Reading a Methyltransferase Surface: Which Binder Side Chains Suit It?

How do you grip a surface that is greasy in the middle and charged around the edge? That is the problem posed by this site on a SAM-dependent methyltransferase from Demequina. Its helices and strands offer an apolar patch, acidic residues surround it, one arginine sits among them, and nearby loops expose backbone that can accept or donate hydrogen bonds. A binder has to satisfy all of these neighbours at once.

The target sequence, which may be one domain of the protein: MSDTEPRVTWEARYGASPVWSGRVNDTVRAWGDAHPPHPGGKALDLACGEGGDALWLAQAGWQVTGVDFASAAIARAKQAAAERGLTVTWFTADLATWAPDGAYGLVSLSFFHESRETRHAVWRVAASAVAQGGSLLITAHAPDADPTAPGPPAHRRFGLDELVDCIGEGWTLNYREASREAVGHHAGHVVTDMVAEFRREIAPGAPNAR

The starting binder, a 76-residue minibinder: DDDDRDDELEREFNRMMRRLQRRLTVAFYRFLRRLRRAGMLDPEKVERLQEEFEEIMSRLSRRLRREFRRALRRRR

Here is the predicted structure of the unmutated complex.
């Protein structure tokens, strides 16, 4: 029951209000500015919503695939891409069971707050899609003890230790937390985001490894 | 033959460095979260501590790699 509630909530939100759909999050933009794509470089945006991050990455020159559970969100993302003249490959799919169609230089998963079982499944899918030398970029609400803090309920939040344990070895971790003020009816609250980048190790004997 | 052995040792060093970096990062942020929950940190202090931690980890990594490479050369 609880592991499907955020998906229902996201679908209702995208169907009722597209307020968050048109903007790349600051983390994806900062990462992308620091890591411009190689020609033909591929990016995967999991839980892409209405496509803000995916469209920004496409504008920046990435060959982008966006995946989301909510068909209404994907429909709006397609419309936004067409209006901007951008090409993105879209899938409406359950992220926990979706099979990546290749390897990506960047895999982005932003604010994916589901049950422990579901988020672990999606993290493994995300990690499996990262090419050697590529990066998995995860942005999320940090766990908080304050029950009045905005964001997902505690059982859908996670800490860095859980993420590191699930992703496993073979990665270089870059991690930070950032505080921001909440917007809308939660204005005045301070929220903290987790930003984790896992860069996949290049296999031994590869030309760039030595 | 010495190149193959040096490659294997470098892979082990890199694995050790990644494990060390992960363990220290997890420990650092677990402690920061405890301090934040206790009301002892504001966002500016958290940012400064993160910058200091990142700088220290970078210096540690460079120093350990330098000593590792010196050790490889001495064995010759």
């Amino acid at each position: 029951m609880s592991d499907t509630e955020p998906r229902v909530t996201w679908e209702a939100r995208y169907g009722a209000s597209p307020v968050w759909s048109g903007r790349v999050n600051d983390t994806v933009r900062a990462w992308g500015d620091a890591h411009p794509p190689h020609p033909g470089g591929k990016a995967l945006d999991l839980a892409c919503g209405e496509g803000g991050d995916a469209l920004w990455l496409a504008q920046a020159g990435w060959q982008v695939t966006g995946v989301d559970f909510a068909s209404a969100a994907i429909a709006r993302a397609k419309q936004a891409a067409a209006e901007r003249g951008l090409t993105v490959t879209w899938f409406t799919a359950d992220l926990a069971t979706w099979a990546p169609d290749g390897a990506y230089g960047l895999v982005s998963l932003s604010f994916f707050h589901e049950s422990r079982e579901t988020r672990h499944a999606v993290w493994r899918v995300a990690a499996s899609a990262v090419a050697q030398g590529g990066s998995l970029l995860i942005t999320a609400h940090a766990p908080d003890a304050d029950p009045t803090a905005p964001g997902p309920p505690a059982h859908r939040r996670f800490g860095l230790d859980e993420l590191v344990d699930c992703i496993g070895e073979g990665w270089t971790l870059n991690y930070r937390e950032a505080s921001r003020e909440a917007v809308g009816h939660h204005a005045g609250h301070v929220v903290t985001d987790m930003v984790a980048e896992f860069r996949r190790e290049i296999a031994p004997g590869a030309p760039n490894a030595r | 033959d010495d190149d193959d052995r040096d490659d294997e040792l470098e892979r082990e060093f890199n694995r050790m460095m990644r494990r060390l970096q992960r363990r220290l990062t997890v420990a650092f942020y677990r402690f920061l979260r405890r301090l934040r929950r206790a009301g002892m940190l504001d966002p500016e202090k958290v940012e400064r501590l993160q910058e200091e931690f990142e700088e220290i980890m970078s210096r540690l990594s460079r120093r350990l790699r330098r000593e590792f490479r010196r050790a490889l050369r001495r064995r010759r």

On the target, Leu160, Val164, Trp171, Leu173 and Phe198 form the apolar part. Asp144, Asp161, Glu169, Glu177 and Glu201 bring negative charge, and Arg176 brings positive charge. The binder lays two helices across this site, with helix 1 making most of the contacts. Every structure and every effect on binding here is computed, a call based on how a structure prediction model scored the interface, and nothing is measured. Each round tests its mutations on the incumbent, the best design so far. Try to answer each question before reading on.

1. What verdict would you give Arg18 to Gln and Arg22 to Met in helix 1, with Leu72 to Met in helix 2, for binding the target? Result: Favourable; predicted binding goes up, and all three mutations are carried forward. Arg18 had a salt bridge with the target's Glu201, while Gln18 rests against Trp171. Arg22 had bridged Glu169, bonded to the backbone of Gly168 and touched Val164 and Leu173; Met22 sits against Val164 and Phe198. Residue 72 has no steady contact either way. A likely reason is that apolar methionine suits these apolar neighbours, but the round does not separate the mutations.

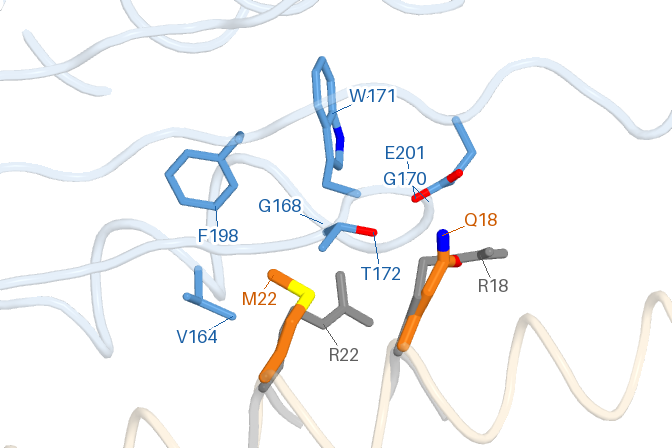
Arg22 to Met and Arg18 to Gln, with the old binder laid onto the new pose: old side chains gray, new ones orange, and target residues including Val164, Trp171, Phe198 and Glu201 blue. Throughout, dashed lines are the polar contacts of just the one model drawn; the discussion ignores those that don't recur across predictions.

2. Does Tyr29 to Val in helix 1, together with Gln50 to Asn in helix 2, make this binder stickier to the target? Result: No, it is predicted to be less sticky, and the incumbent stays. Tyr29 bonds to the backbone of the target's Tyr175 and lies against Tyr175 and Glu177; Val29 touches Leu160 and Tyr175 instead. Gln50 loses its bond to the backbone of Glu177, and Asn50 leans on Tyr175. The binder's Glu47 and Glu54 also lose their salt bridges with Arg176. Valine is probably too small to replace the tyrosine ring, though Asn50 may share the blame.

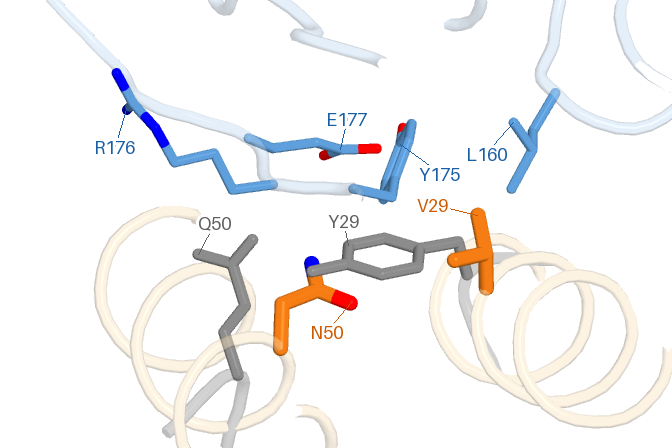
Tyr29 to Val and Gln50 to Asn, beside target residues Leu160, Tyr175, Arg176 and Glu177.

3. Is the variant with Arg36 to Leu in helix 1, plus Glu51 to Gln and Glu54 to Asp in helix 2, predicted to strengthen or weaken binding to the target? Result: Predicted to weaken it; the incumbent stays. Arg36 gives up a salt bridge with the target's Glu177, and Leu36 only grazes Ala145. Asp54 no longer reaches Arg176, and Glu47 loses its bridge there too. Residue 51 makes no steady contact before or after. The pose shifts, and Gln18, Met22 and Arg33 each gain a contact, yet the total still falls. Leucine has no charge to offer Glu177, which may be part of the reason.

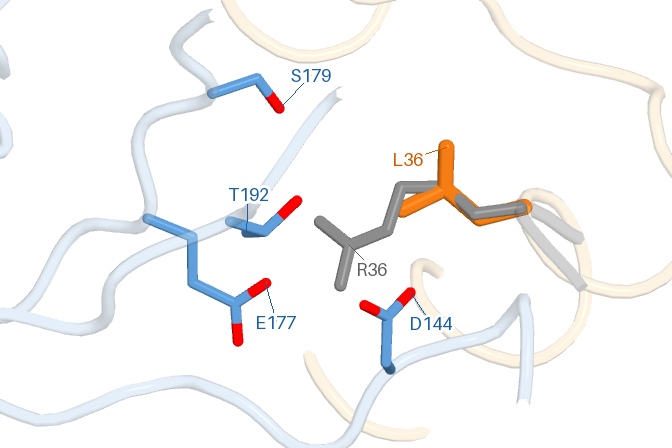
Arg36 to Leu, beside target residues Asp144, Glu177, Ser179 and Thr192.

4. I'm deciding whether to order the variant with Arg33 to Tyr in helix 1 and Glu51 to Asp and Glu54 to Pro in helix 2. Does it bind the target better or worse than the incumbent? Result: Neither; predicted binding is about the same, so nothing is carried forward. Arg33 loses its salt bridge with the target's Asp144, and Tyr33 settles against Pro143. Pro54 drops the bridge with Arg176, but Asp51 forms one, despite lying near the like-charged Glu11 of the target. Arg19 also gains packing against Glu169. Perhaps the new acidic contact offsets the one that is lost.

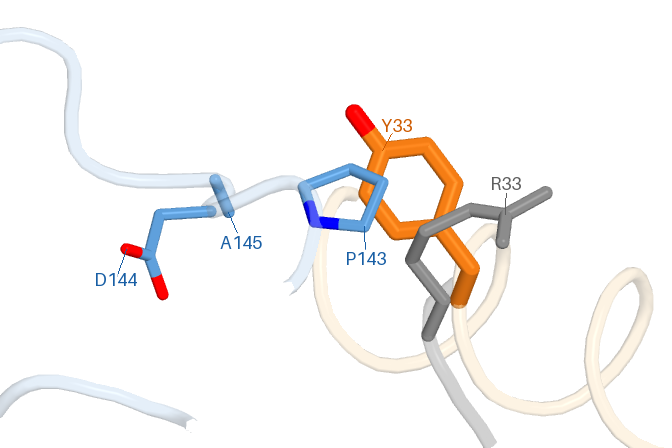
Arg33 to Tyr, beside target residues Pro143, Asp144 and Ala145.

5. If we swap in the variant with Arg19 to His in helix 1 and Gln50 to Lys and Glu51 to Arg in helix 2, does the binder hold onto the target any differently? Result: Yes, it is predicted to lose much of its hold, and the incumbent stays. Arg19 had a salt bridge with the target's Glu169, which His19 merely brushes. Lys50 loses the bond to the backbone of Glu177. Arg51 finds no steady partner, the pose shifts, and Glu47 and Glu54 both lose their bridges to Arg176. Adding positive charge close to Arg176 plausibly hurts, but the three mutations cannot be told apart.

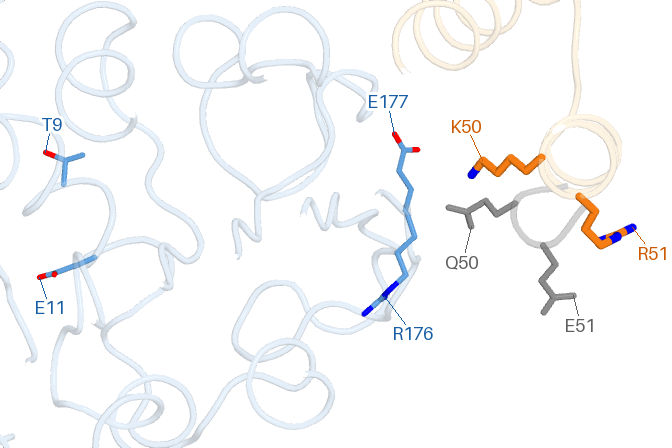
Gln50 to Lys and Glu51 to Arg, beside target residues Thr9, Glu11, Arg176 and Glu177.

6. What verdict would you give Gln21 to Asn with Tyr29 to Phe, both in helix 1, for binding the target? Result: Favourable; predicted binding goes up, and both mutations are carried forward. Asn21 keeps what Gln21 had, a bond to the backbone of the target's Leu173 and packing against that residue. Phe29 loses the bond to the backbone of Tyr175 but still lies against Tyr175 and Glu177. Met22 gains Trp171, while Val26 loses Asp161. The ring at position 29 may matter more than its hydroxyl, though this round does not isolate it.

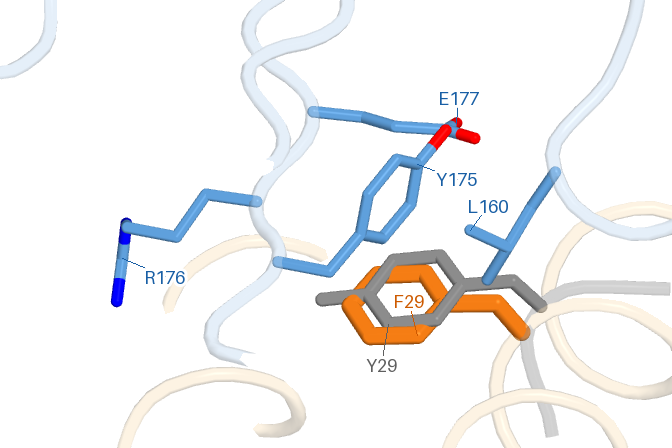
Tyr29 to Phe, beside target residues Leu160, Tyr175, Arg176 and Glu177.

7. Does the trio Asn21 to Phe, Val26 to Ile and Arg30 to Gln, all in helix 1, make this binder stickier to the target? Result: No, it is predicted to be less sticky, and the incumbent stays. Phe21 loses every steady contact, including the bond to the backbone of the target's Leu173. Gln30 barely meets Asp161, where Arg30 had a salt bridge. Glu54 also lets go of Arg176. Ile26 adds Asp161 to its contacts, and Thr25 and Gln50 gain some as well. A likely reason for the drop is that phenylalanine has no polar group to replace asparagine's hydrogen bond.

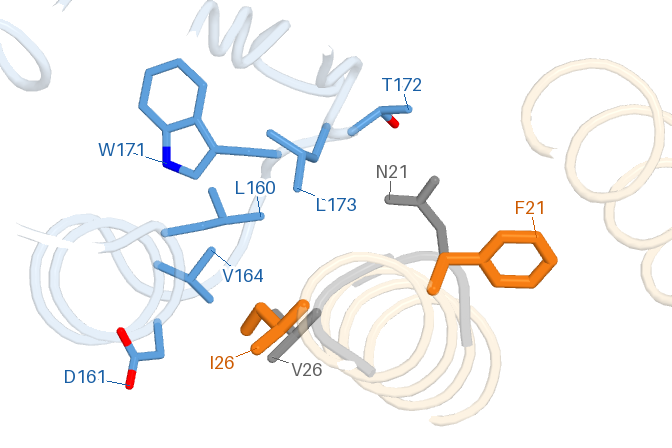
Val26 to Ile and Asn21 to Phe, beside target residues Leu160, Asp161, Val164, Trp171, Thr172 and Leu173.

8. Is the variant with Arg11 to Leu and Phe29 to Leu, both in helix 1, predicted to strengthen or weaken binding to the target? Result: Predicted to weaken it greatly; the incumbent stays. Arg11 had rested against the target's Pro204, and Phe29 against Tyr175 and Glu177. The variant has no reliably predicted placement on the target, so there are no new contacts to compare. Losing the aromatic ring at position 29 may contribute, but Leu11 could be just as responsible.

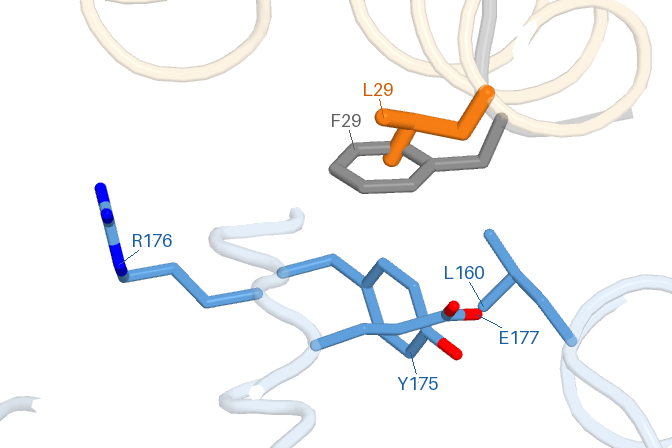
Phe29 to Leu, with the variant laid onto the earlier design's pose, beside target residues Leu160, Tyr175, Arg176 and Glu177.

9. I'm deciding whether to order the variant with Glu10 to Gln and Val26 to Ile in helix 1 and Glu47 to Gln in helix 2. Does it bind the target better or worse than the incumbent? Result: Worse; predicted binding drops, and the incumbent stays. Gln10 loses a faint touch on the target's Pro204. Gln47 only skims Arg176, where Glu47 had a salt bridge. Ile26 keeps Leu160 and Val164 and adds Asp161, and Thr25 gains Tyr175. With gains and losses so mixed, the contacts do not settle why the design falls.

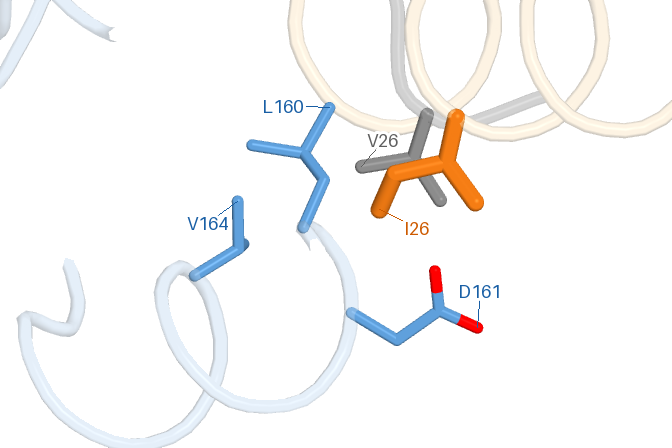
Val26 to Ile, beside target residues Leu160, Asp161 and Val164.

10. If we swap in the variant with Asn14 to Pro and Arg33 to Val in helix 1 and Gln50 to His in helix 2, does the binder hold onto the target any differently? Result: Yes, it is predicted to lose most of its hold, and the incumbent stays. Arg33 had salt bridges with the target's Asp144 and Glu177, and Gln50 had a bond to the backbone of Glu177. Asn14 had no steady contact. The model cannot place this variant with confidence, so its contacts are unknown. Valine's lack of charge beside two acids may matter, and so may a proline within a helix.

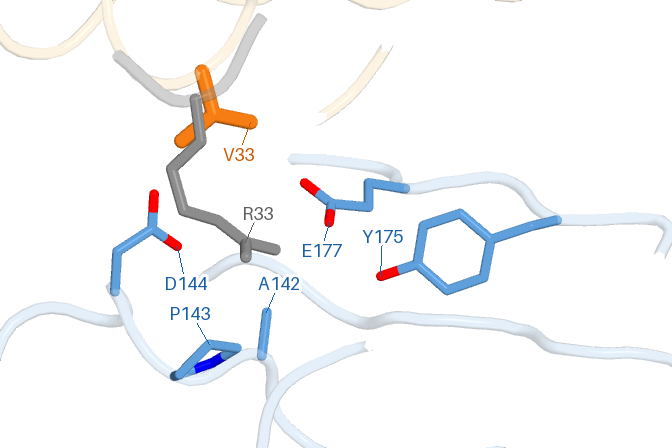
Arg33 to Val, with the variant laid onto the earlier design's pose, beside target residues Ala142, Pro143, Asp144, Tyr175 and Glu177.

11. What verdict would you give Asp7 to Leu and Asn14 to Gln in helix 1, with Met40 to Leu in the loop between the helices, for binding the target? Result: Favourable; predicted binding goes up, and all three mutations are carried forward. Asp7 had hardly met the target's Pro204, while Leu7 sits firmly against Pro204 and Gly205. Asn14 had no steady contact, and Gln14 bonds to the backbone of Ile202. Residue 40 touches nothing steadily in either form. Apolar leucine probably suits the proline better than a charged aspartate does, though the credit remains shared.

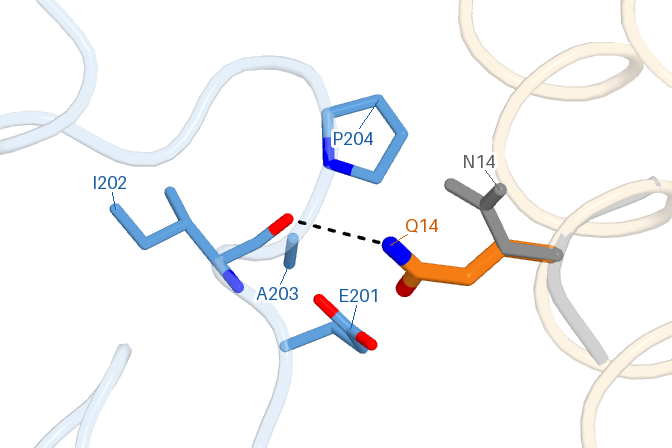
Asn14 to Gln, with the old binder laid onto the new pose, beside target residues Glu201, Ile202, Ala203 and Pro204.

12. Does Met22 to Tyr with Val26 to Asn, both in helix 1, make this binder stickier to the target? Result: No, it is predicted to be far less sticky, and the incumbent stays. Met22 touches the target's Val164, Trp171, Leu173 and Phe198; Tyr22 keeps only Val164 and adds a hydrogen bond to Asp161. Asn26 also bonds to Asp161 but gives up Leu160 and Val164. Gln18 and Thr25 gain contacts, while Arg11 loses its bond to the backbone of Pro204. The likely reason is that polar groups are a poor trade for apolar contact here.

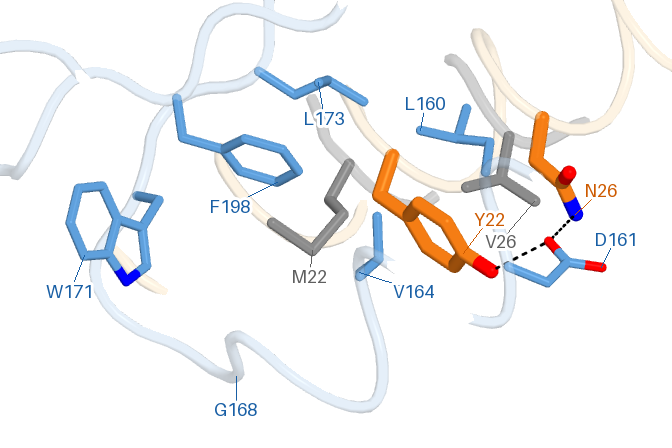
Met22 to Tyr and Val26 to Asn, beside target residues Leu160, Asp161, Val164, Gly168, Trp171, Leu173 and Phe198.

13. Is the variant with Leu7 to Ile and Thr25 to Tyr in helix 1, plus Glu47 to Leu in helix 2, predicted to strengthen or weaken binding to the target? Result: Neither; predicted binding stays about the same, and nothing is carried forward. Ile7 keeps the target's Gly205 but loses Pro204. Tyr25 holds Leu173 and adds Asn174 and Tyr175. Leu47 gives up the salt bridge with Arg176, and Met22 loses Leu173. The larger side chain at position 25 may make up for what goes missing elsewhere.

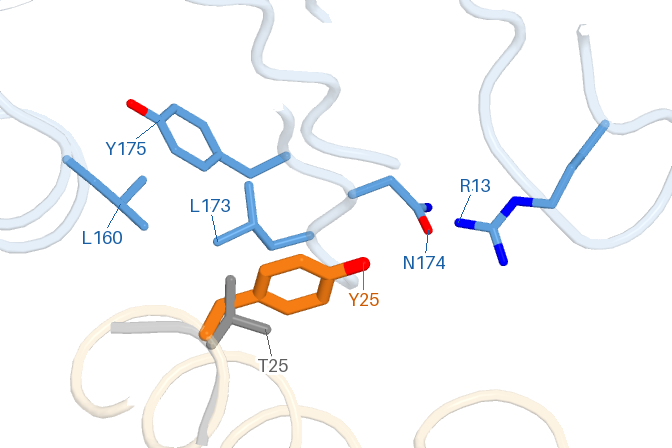
Thr25 to Tyr, beside target residues Arg13, Leu160, Leu173, Asn174 and Tyr175.

14. I'm deciding whether to order the variant with Leu7 to Gly, Phe29 to Val and Arg30 to Leu, all in helix 1. Does it bind the target better or worse than the incumbent? Result: Worse; predicted binding drops, and the incumbent stays. Gly7 loses the target's Pro204 and Gly205. Val29 keeps Tyr175 and meets Leu160, but leaves Arg176 and Glu177. Leu30 has no salt bridge with Asp161. Arg11 and Gln14 lose their bonds to the backbone of Pro204 and Ile202, and Val26 gains Asp161. Smaller side chains at positions 7 and 29 probably leave less to hold with.

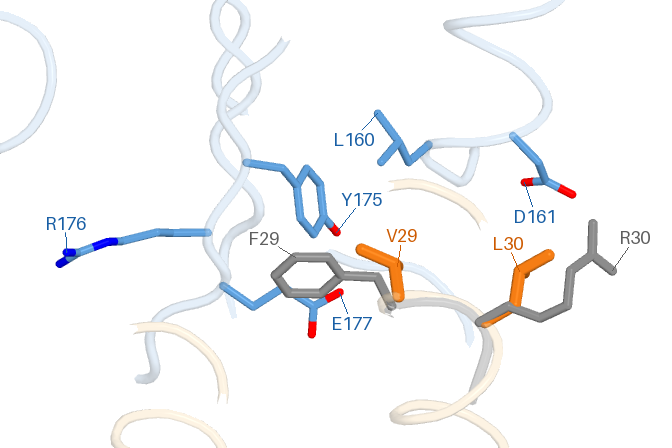
Phe29 to Val and Arg30 to Leu, beside target residues Leu160, Asp161, Tyr175, Arg176 and Glu177.

15. If we swap in the variant with Arg33 to Lys in helix 1 and Ala71 to Phe in helix 2, does the binder hold onto the target any differently? Result: Not really; the prediction is about the same as before, and nothing is carried forward. Lys33 keeps the salt bridge with the target's Asp144 but loses the one with Glu177 and the packing against Pro143. Phe71 makes no steady contact, and Phe29 gains Leu160. Keeping a positive charge may help, but the Tyr33 variant also came out level, so charge cannot be the whole story.

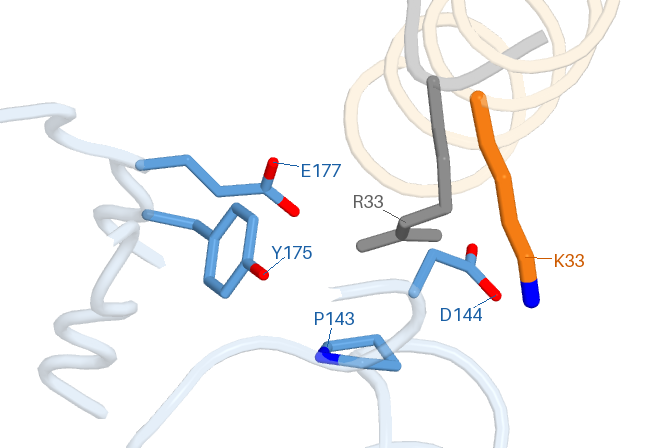
Arg33 to Lys, beside target residues Pro143, Asp144, Tyr175 and Glu177.

16. What verdict would you give Arg11 to Glu, Asn21 to Pro and Arg30 to Asn, all in helix 1, for binding the target? Result: Unfavourable; predicted binding goes down sharply, and the incumbent stays. All three positions lose their steady contacts: Arg11 with the target's Pro204, Asn21 with Leu173 and Arg30 with Asp161. The pose shifts, Leu7 and Glu10 leave Pro204, and Gln14 loses its bond to Ile202. New contacts from Gln18 and Thr25 do not make up for this. One likely factor is that proline's side chain cannot replace asparagine's hydrogen bond.

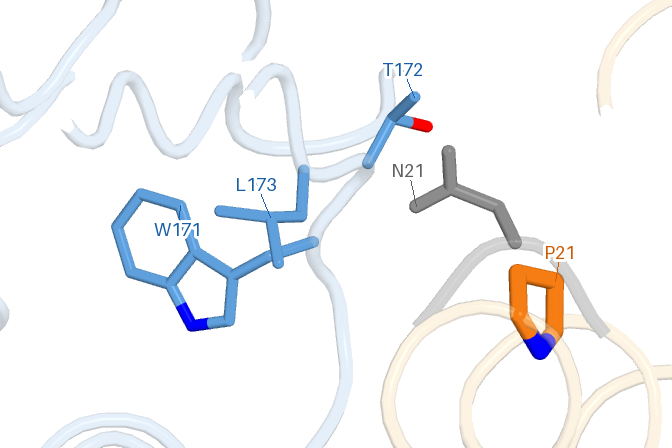
Asn21 to Pro, beside target residues Trp171, Thr172 and Leu173.

17. Does Thr25 to Ile in helix 1, with Glu54 to Arg and Arg59 to Ala in helix 2, make this binder stickier to the target? Result: No, it is predicted to be about equally sticky, and nothing is carried forward. Ile25 keeps the target's Leu173 and adds Tyr175. Glu54 had only skimmed Tyr175 and Arg176, and Arg54 has no steady contact. Residue 59 touches nothing steadily before or after. So little contact changes at position 54 that a level result is unsurprising.

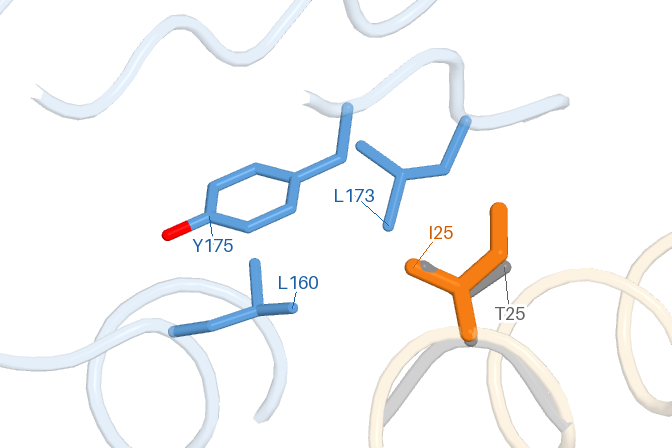
Thr25 to Ile, beside target residues Leu160, Leu173 and Tyr175.

The best design is the one that emerged from round 11, and it is predicted to bind far better than the starting binder: DDDDRDLELEREFQRMMQRLNMRLTVAFFRFLRRLRRAGLLDPEKVERLQEEFEEIMSRLSRRLRREFRRAMRRRR

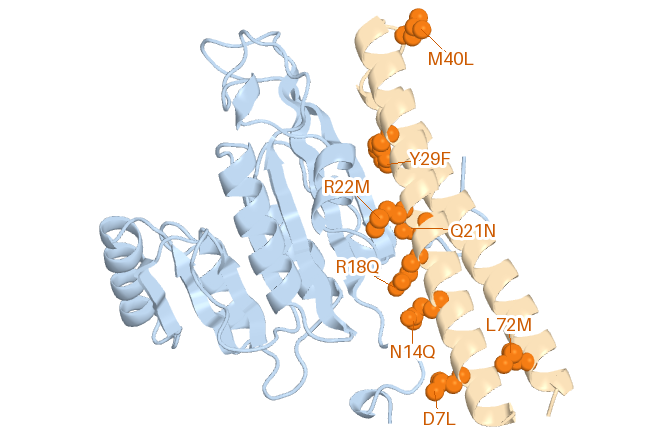
The whole final complex, with the target pale blue, the binder pale orange, and the side chains that differ from the start shown as orange spheres.

What does this target want from a binder? The predictions favor an apolar stripe along helix 1. Methionine at position 22 and valine at 26 meet the target's Leu160, Val164, Trp171, Leu173 and Phe198, and polar replacements tried together there fare badly. Even isoleucine at 26 appears only in losing combinations, for reasons the contacts leave open. Position 29 favors an aromatic ring against Tyr175 and Glu177, since each variant with valine or leucine there is predicted to be weaker, always alongside other mutations.

Around that stripe, the predictions favor arginine at 19, 30 and 36, facing Glu169, Asp161 and Glu177. Position 33 is more forgiving: lysine and tyrosine come out level, while valine appears in a failing combination. Side chains that bond to the target's backbone also look valuable: Arg11 to Pro204, Gln14 to Ile202, Asn21 to Leu173 and Gln50 to Glu177. Leucine at 7 suits Pro204 and Gly205, isoleucine is about as good, and glycine sits in a weaker variant.

Position 25 tolerates threonine, tyrosine or isoleucine. In helix 2, acidic residues can pair with Arg176, but no single one is clearly essential. Avoid proline at 14 and 21, loss of charge at the helix 1 arginines, and extra positive charge at 50 and 51. Because most of these mutations were tested together, treat each lesson as a lead to test, not a settled rule.